Single replacements in a minibinder against a MaoC family dehydratase

The target is a MaoC family dehydratase from Haloarculaceae, and the sequence used may be one domain of the protein.

Target sequence: MESTGLDDNRINVGDRVTFSKTVSERDVKRFATASGDTNRLHLDEEYASQTRFGRRIVHGTLVCGLISAALARLPGVTIYLSQDLSFLKPAEVDDRLTAVCEVATDLGRNKYQLTTDVLDEDGDRLIEGQAAVLIDETPESGRVMVETLADS

The starting design is a minibinder of 93 residues: GDVTINVTAKEAEIIEKALLLVSIENGGEPVSYMIKAGKPRPLGVLLKEDPNEKVNVIMPKALYKLLMKEIKEKGITTLEDVKKLVEKAKKKQ

A model of the two together, with the target as the first chain:
Amino acid sequence: MESTGLDDNRINVGDRVTFSKTVSERDVKRFATASGDTNRLHLDEEYASQTRFGRRIVHGTLVCGLISAALARLPGVTIYLSQDLSFLKPAEVDDRLTAVCEVATDLGRNKYQLTTDVLDEDGDRLIEGQAAVLIDETPESGRVMVETLADS
Amino acid sequence: GDVTINVTAKEAEIIEKALLLVSIENGGEPVSYMIKAGKPRPLGVLLKEDPNEKVNVIMPKALYKLLMKEIKEKGITTLEDVKKLVEKAKKKQ
Repeated sequence: MESTGLDDNRINVGDRVTFSKTVSERDVKRFATASGDTNRLHLDEEYASQTRFGRRIVHGTLVCGLISAALARLPGVTIYLSQDLSFLKPAEVDDRLTAVCEVATDLGRNKYQLTTDVLDEDGDRLIEGQAAVLIDETPESGRVMVETLADS
Repeated sequence: GDVTINVTAKEAEIIEKALLLVSIENGGEPVSYMIKAGKPRPLGVLLKEDPNEKVNVIMPKALYKLLMKEIKEKGITTLEDVKKLVEKAKKKQ
């Protein structure tokens, strides 16, 4: 008997999660307040225009937050264990960015290693890296039903 | 809740581009989804080898509704269709 292959709670090597959004000036201001990183490089266009970047840039750590958002799409309770990454290109305020995380290794005992990239609209990689996560079972009250769209 | 769509890997690529279009046309609002591989990959190999492989695309129901509306309104049937629409939408940003 062939399985449908629709066990959405199982995580396999090759599974990919994606999170995309525009990182707006409002996002940057809120992050600066929340994190305490009020460096003028991120907030003051006049100041930033005189730096090597020529424009305000988004906090590198805010850009990393998109990785966390993508990882949250994995089925279960995602527990972020580790992150190794390199910043390759800065993001400018109001850039549209996409985090793409792909399961690279099943580490056993519900742990997984993923590649974690952040790309701009042109496909340039701003962040490359790897993360390890632990996936706990979804609490019974939070379990979602899988809807099949055979009729569409 | 989430919606699951069972499609080919080639169709999933079309869907991914259409979701990008949805994001652009909605002011850069967040778009999040998962693509489940149709079968386990060998350890350390992340190659997309078979465009006809069935995969599951999983997304929030609200996003699915926006996606279906976009596909219908724009008449998206091919990857080239949606690539052109994405480029057009980027220029209007």

The site centres on the target strand from Gly14 to Ser20, with the loop before it and target Arg73, Pro75, Arg96 and Glu121 nearby. The binder's second strand pairs with this strand through backbone hydrogen bonds.

Structures and outcomes alike are computed, not measured, with each effect drawn from a comparison of predicted interfaces. Each trial makes a replacement in the reference, the best binder so far, which at first is the starting design.

Trial 1. Introduced into this binder, Y33N is predicted to be a large setback for binding. Binder Tyr33, in the second strand, forms a backbone hydrogen bond with target Thr18 and packs against it. With asparagine, the binder cannot be placed reliably. Asparagine has the same backbone groups, so the likely cause is the loss of the ring's packing or of tyrosine's preference for strands. Tyr33 stays.

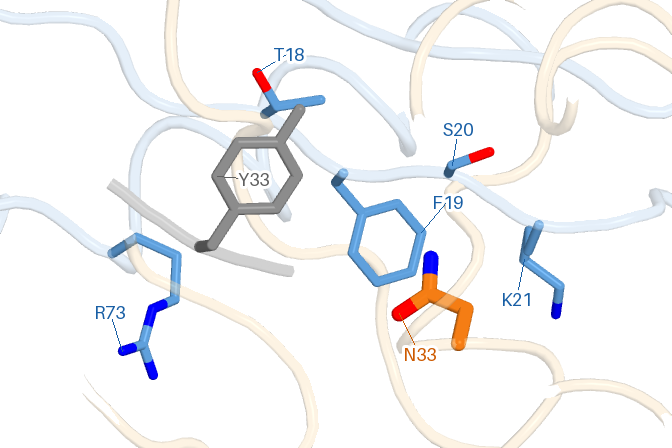
Y33N laid onto the earlier design's pose, with the old side chain in gray, the new one in orange, and target Thr18, Phe19, Ser20, Lys21 and Arg73 in blue. The close-ups each come from a single predicted structure, whose polar contacts are dashed; only those that persist from model to model count as bonds in the text.

Trial 2. If M34Q is made, binding to the target is predicted to be far poorer. Binder Met34, next along the strand, lies against target Asp15, Val17 and Pro75. The glutamine variant gives no trustworthy complex. Glutamine is similar in length, but its polar amide probably suits the valine and proline surface less well than methionine does. The reference is unchanged.

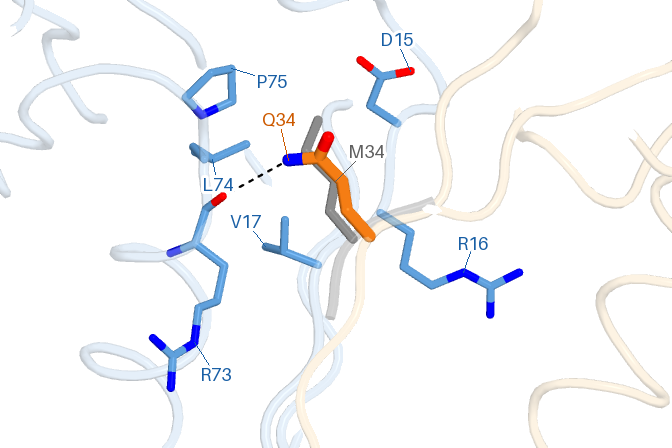
M34Q with target residues including Asp15, Val17 and Pro75.

Trial 3. When K36Y is put into the binder, predicted affinity falls steeply. Binder Lys36, also in the second strand, forms a salt bridge with target Asp15, packs against target Asp8 and Asp15, and hydrogen bonds to the backbone of target Arg10. With tyrosine, the binding mode is uncertain. This acidic corner appears to need a flexible, positive side chain, which a neutral ring cannot imitate. Lys36 stays.

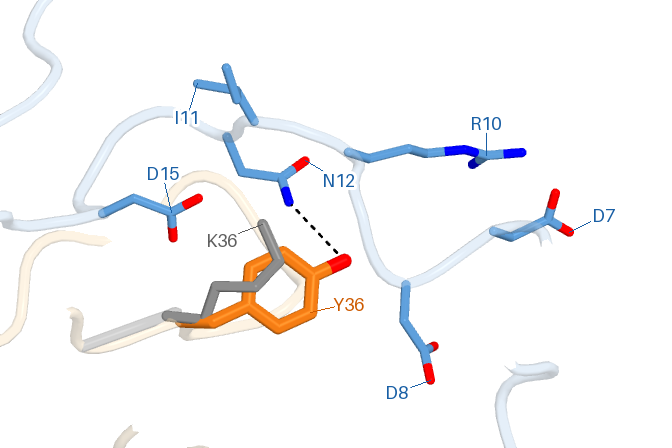
K36Y with target residues including Asp8, Arg10 and Asp15.

Trial 4. Once K90R is introduced, the modelled interaction persists at about the same strength. Binder Lys90, in the fourth helix, rests against target Glu121 and hydrogen bonds to its backbone. Arginine keeps both contacts and adds a salt bridge to the same glutamate, without evident benefit. Either long, positive side chain seems to serve, and the reference keeps lysine.

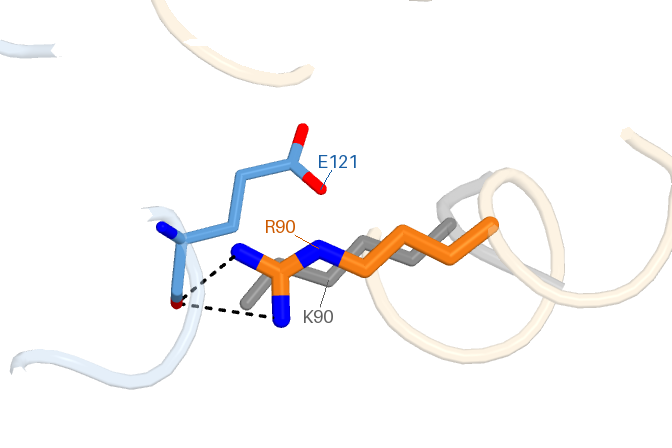
K90R with target Glu121.

Trial 5. After E16Y, the binder is expected to show a large loss in affinity relative to the reference. Binder Glu16, in the first helix, forms a salt bridge with target Arg16. The tyrosine variant finds no convincing position on the target. Loss of the charge pair is a plausible cause, although this trial cannot separate it from the added bulk. The replacement is dropped.

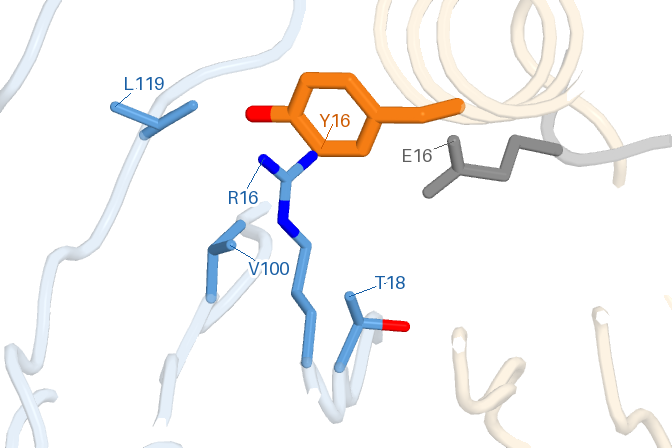
E16Y with target Arg16, Thr18, Val100 and Leu119.

Trial 6. Introduced into this binder, P30I is a roughly neutral change for predicted binding. Binder Pro30, in the loop before the second strand, contacts target Phe19 and Lys21, and isoleucine keeps only Phe19. The binder also shifts: its Glu29 backbone gains a hydrogen bond to target Arg96, its Lys36 meets target Asp7, and its Pro40 meets target Val13. These gains and losses may cancel. Pro30 stays.

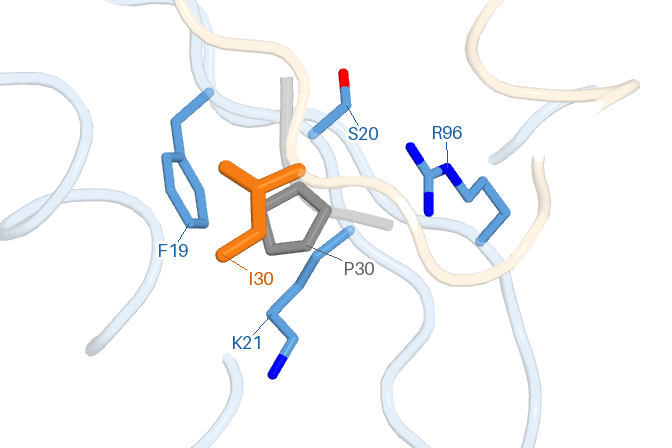
P30I with target Phe19, Ser20, Lys21 and Arg96.

Trial 7. If A37S is made, binding is predicted to be better. Binder Ala37, in the loop after the second strand, hydrogen bonds through its backbone to target Asp15. Serine gives up that bond and only grazes target Gly5, Leu6 and Asp15. Elsewhere, binder Lys36 gains packing with target Asp7, binder Pro40 meets target Val13, and binder Asn56 hydrogen bonds to target Asp8. The benefit therefore looks indirect, perhaps from the binder settling differently against the target loop. A37S is carried into the new reference.

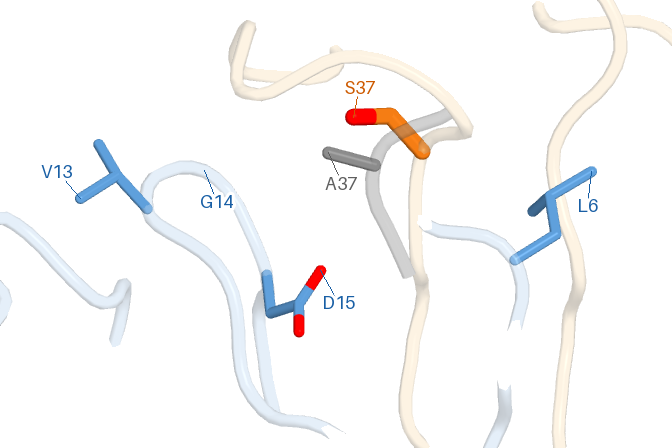
A37S with target Leu6, Val13, Gly14 and Asp15.

Trial 8. When M59W goes into the binder, computed affinity drops sharply. Binder Met59, in the third strand, has only marginal contact with target Arg73, yet the tryptophan variant yields no dependable complex. So slight a contact does not explain the result; the large ring may disturb the binder's own packing. Met59 stays.

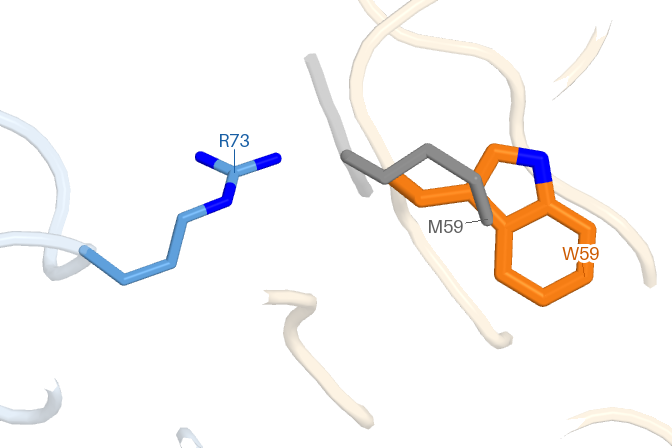
M59W with target Arg73.

Trial 9. Once S23N is introduced, the predicted interaction weakens greatly. Binder Ser23, in the first helix, hydrogen bonds to target Arg96. Asparagine loses this bond and only skims target Ser20, Lys21 and Arg96, and new packing between binder Ile24 and target Arg96 does not compensate. The short hydroxyl probably meets the arginine in a geometry that the longer amide cannot reproduce. The reference keeps serine.

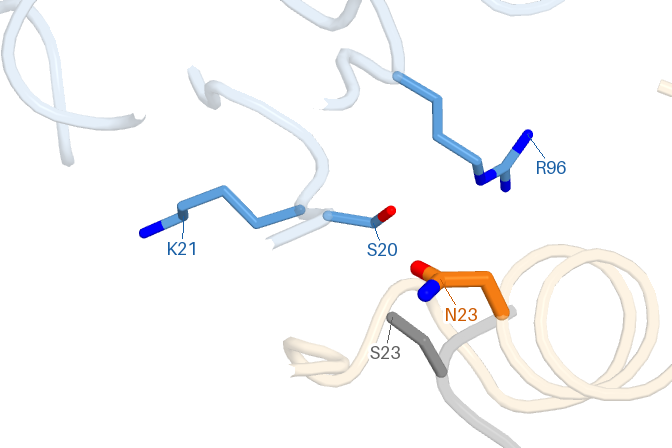
S23N with target Ser20, Lys21 and Arg96.

Trial 10. After P40G, the binder shows a predicted gain in affinity over the reference. Binder Pro40, in the loop leading to the second helix, sits against target Val13, which glycine hardly reaches. The backbone hydrogen bond between binder Gly28 and target Thr22 also disappears. The contacts thus do not account for the gain, though glycine may relieve strain that proline's ring imposes on the loop. P40G joins A37S in the reference.

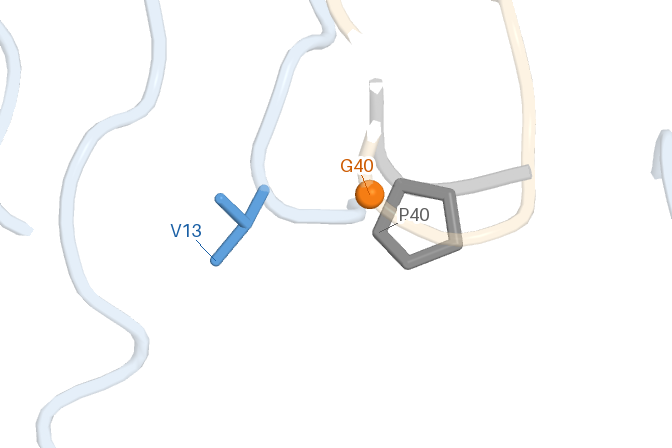
P40G with target Val13.

Trial 11. Introduced into this binder, G38P makes little difference to modelled binding. Binder Gly38, in the same loop, lightly brushes target Leu6 and Asp15, and proline is similarly loose against target Leu6 and Val13. Binder Leu20 gains packing with target Arg96. With two such different residues faring alike, this position seems to contribute little directly. Gly38 stays.

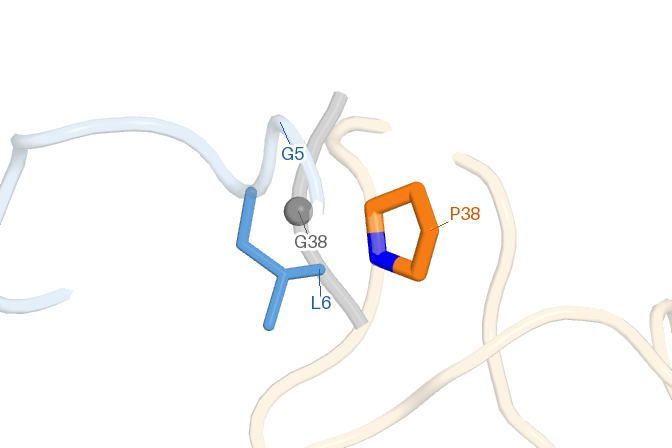
G38P with target Gly5 and Leu6.

Trial 12. If D2K is made, binding to the target is expected to be better. Binder Asp2, in the first strand, forms a salt bridge with target Arg73, whereas lysine scarcely contacts it. Binder Ser32 and Pro60 also lose their packing with target Arg73, and binder Met34 loses target Val17. These losses offer no direct explanation. The target is rich in acidic residues, so a more positive binder may suit it overall. D2K is carried forward with A37S + P40G.

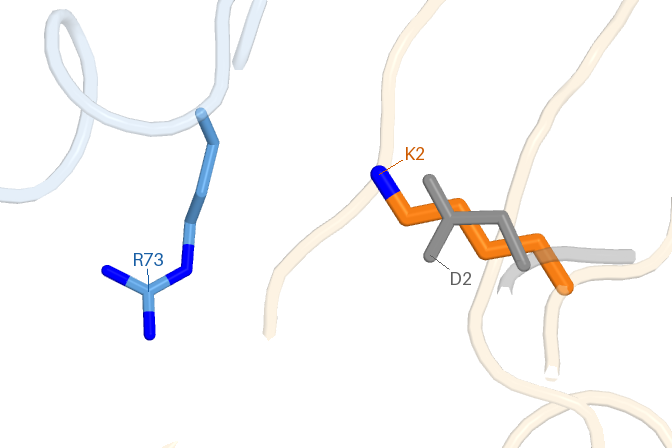
D2K with target Arg73.

Trial 13. When K2E is put into the binder, predicted affinity falls. Glutamate restores the salt bridge from the binder's first strand to target Arg73. Packing also returns between binder Ser32 and target Arg73, binder Met34 and target Val17, and binder Pro30 and target Lys21. Both acidic residues tried here form the bridge and both fare worse than lysine, which suggests that overall charge, or the arrangement the bridge imposes, outweighs the bridge itself. Lys2 stays.

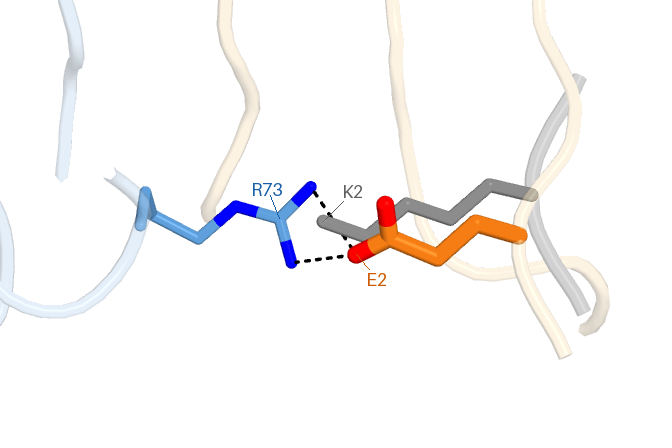
K2E with target Arg73.

Trial 14. Once S32M is introduced, the computed interaction weakens. Binder Ser32, in the second strand, hydrogen bonds to the backbone of target Thr18 and lies against target Phe19. Methionine keeps the Phe19 contact and reaches target Arg73 but loses the hydrogen bond. Binder Met34 and Lys36 gain packing with target Val17 and Leu6, respectively. A hydroxyl that reinforces the strand pairing appears to be worth more than this extra packing. The replacement is dropped.

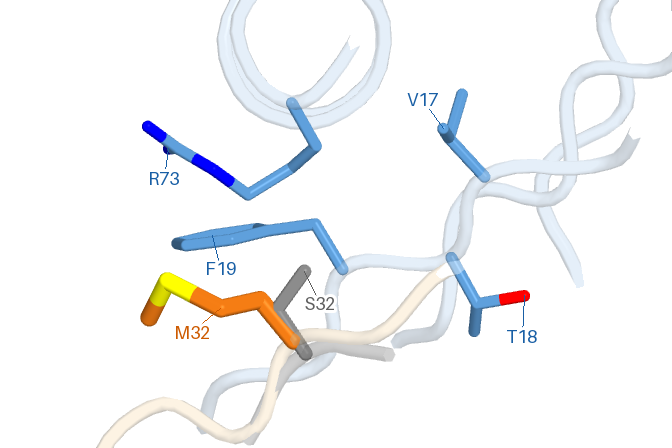
S32M with target Val17, Thr18, Phe19 and Arg73.

Trial 15. After R41A, the binder is predicted to show a large loss in affinity. Binder Arg41, in the loop before the second helix, makes only glancing contact with target Val13 and Gly14, as does alanine. Binder Lys36 even gains a hydrogen bond to target Asn12, so the contacts leave the loss unexplained. Arginine may support the loop's shape or attract the acidic target from a distance. Arg41 stays.

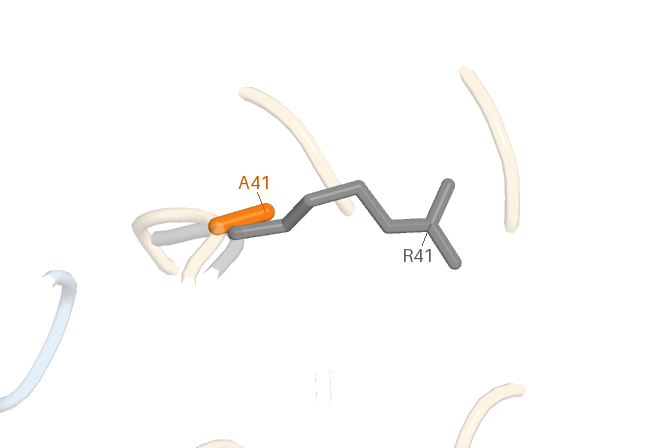
R41A, with no target residue close enough to be drawn.

Trial 16. Introduced into this binder, E16A is a major setback for predicted binding. The salt bridge from binder Glu16 to target Arg16 goes, and alanine makes no lasting contact. Binder Asn56 also loses its packing with target Leu6, and binder Lys90 its hydrogen bond to the target Glu121 backbone. New packing of binder Pro30 with target Lys21 and binder Ser32 with target Arg73 does not make up for this. Since small alanine and large tyrosine both do badly, the missing negative charge is the likeliest shared cause. Glu16 stays.

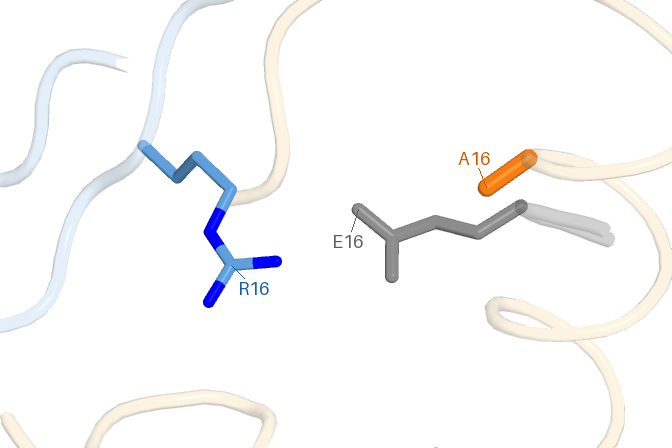
E16A with target Arg16.

Trial 17. If K90N is made, binding is expected to be far poorer. In this reference, binder Lys90 packs against target Glu121, hydrogen bonds to its backbone and forms a salt bridge with target Asp122. Asparagine holds none of these. Binder Ser32 gains a hydrogen bond and packing with target Arg73, and binder Met34 regains target Val17, without offsetting the loss. Given that arginine is tolerated, the fourth helix probably needs length and positive charge to engage this acidic loop. Lys90 stays.

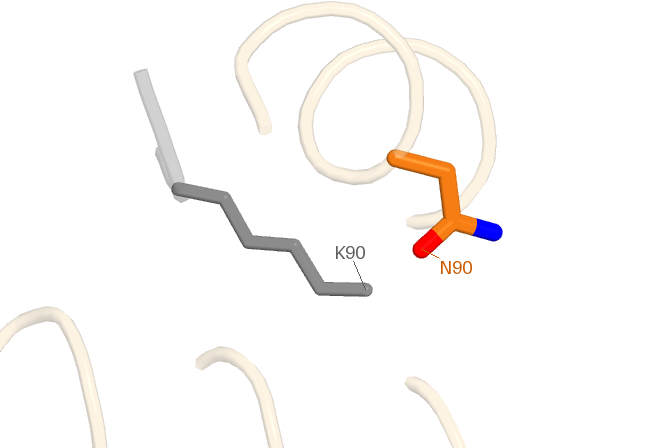
K90N with the old binder laid onto the new pose and no target residue close enough to be drawn.

The best design overall carries D2K + A37S + P40G. Its interface is modelled with confidence, and its predicted binding is far better than that of the starting design.

Final sequence: GKVTINVTAKEAEIIEKALLLVSIENGGEPVSYMIKSGKGRPLGVLLKEDPNEKVNVIMPKALYKLLMKEIKEKGITTLEDVKKLVEKAKKKQ

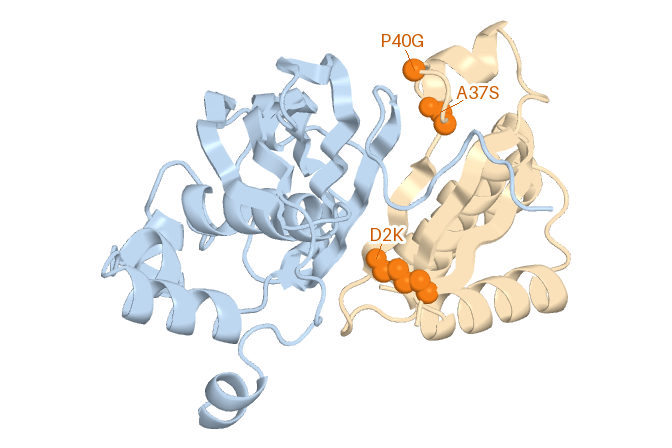
The whole final complex, with the target in pale blue, the binder in pale orange and the side chains that differ from the start as orange spheres.

Against this target, the predictions favor a binder built around strand pairing, with the backbones of binder Val31, Tyr33 and Ile35 bonded to target Ser20, Thr18 and Arg16. Along that binder strand, they favor a small hydroxyl at position 32 for the target Thr18 backbone, tyrosine at 33 against target Thr18, nonpolar methionine at 34 beside target Pro75, and lysine at 36 for target Asp8 and Asp15. Around the strand, they favor an acidic residue at binder position 16 for target Arg16, serine at 23 for target Arg96, and lysine or arginine at 90 for the loop around target Glu121.

At the binder's margins, the predictions prefer Lys2, Ser37, Gly40 and Arg41, although none makes much direct contact, and they tolerate isoleucine at 30 and proline at 38. They disfavor an acidic residue at binder position 2 even though it forms a salt bridge, and likewise larger side chains at 23, 32 and 59, polar amides at 33 and 34, and removal of the charges at 16, 36, 41 and 90.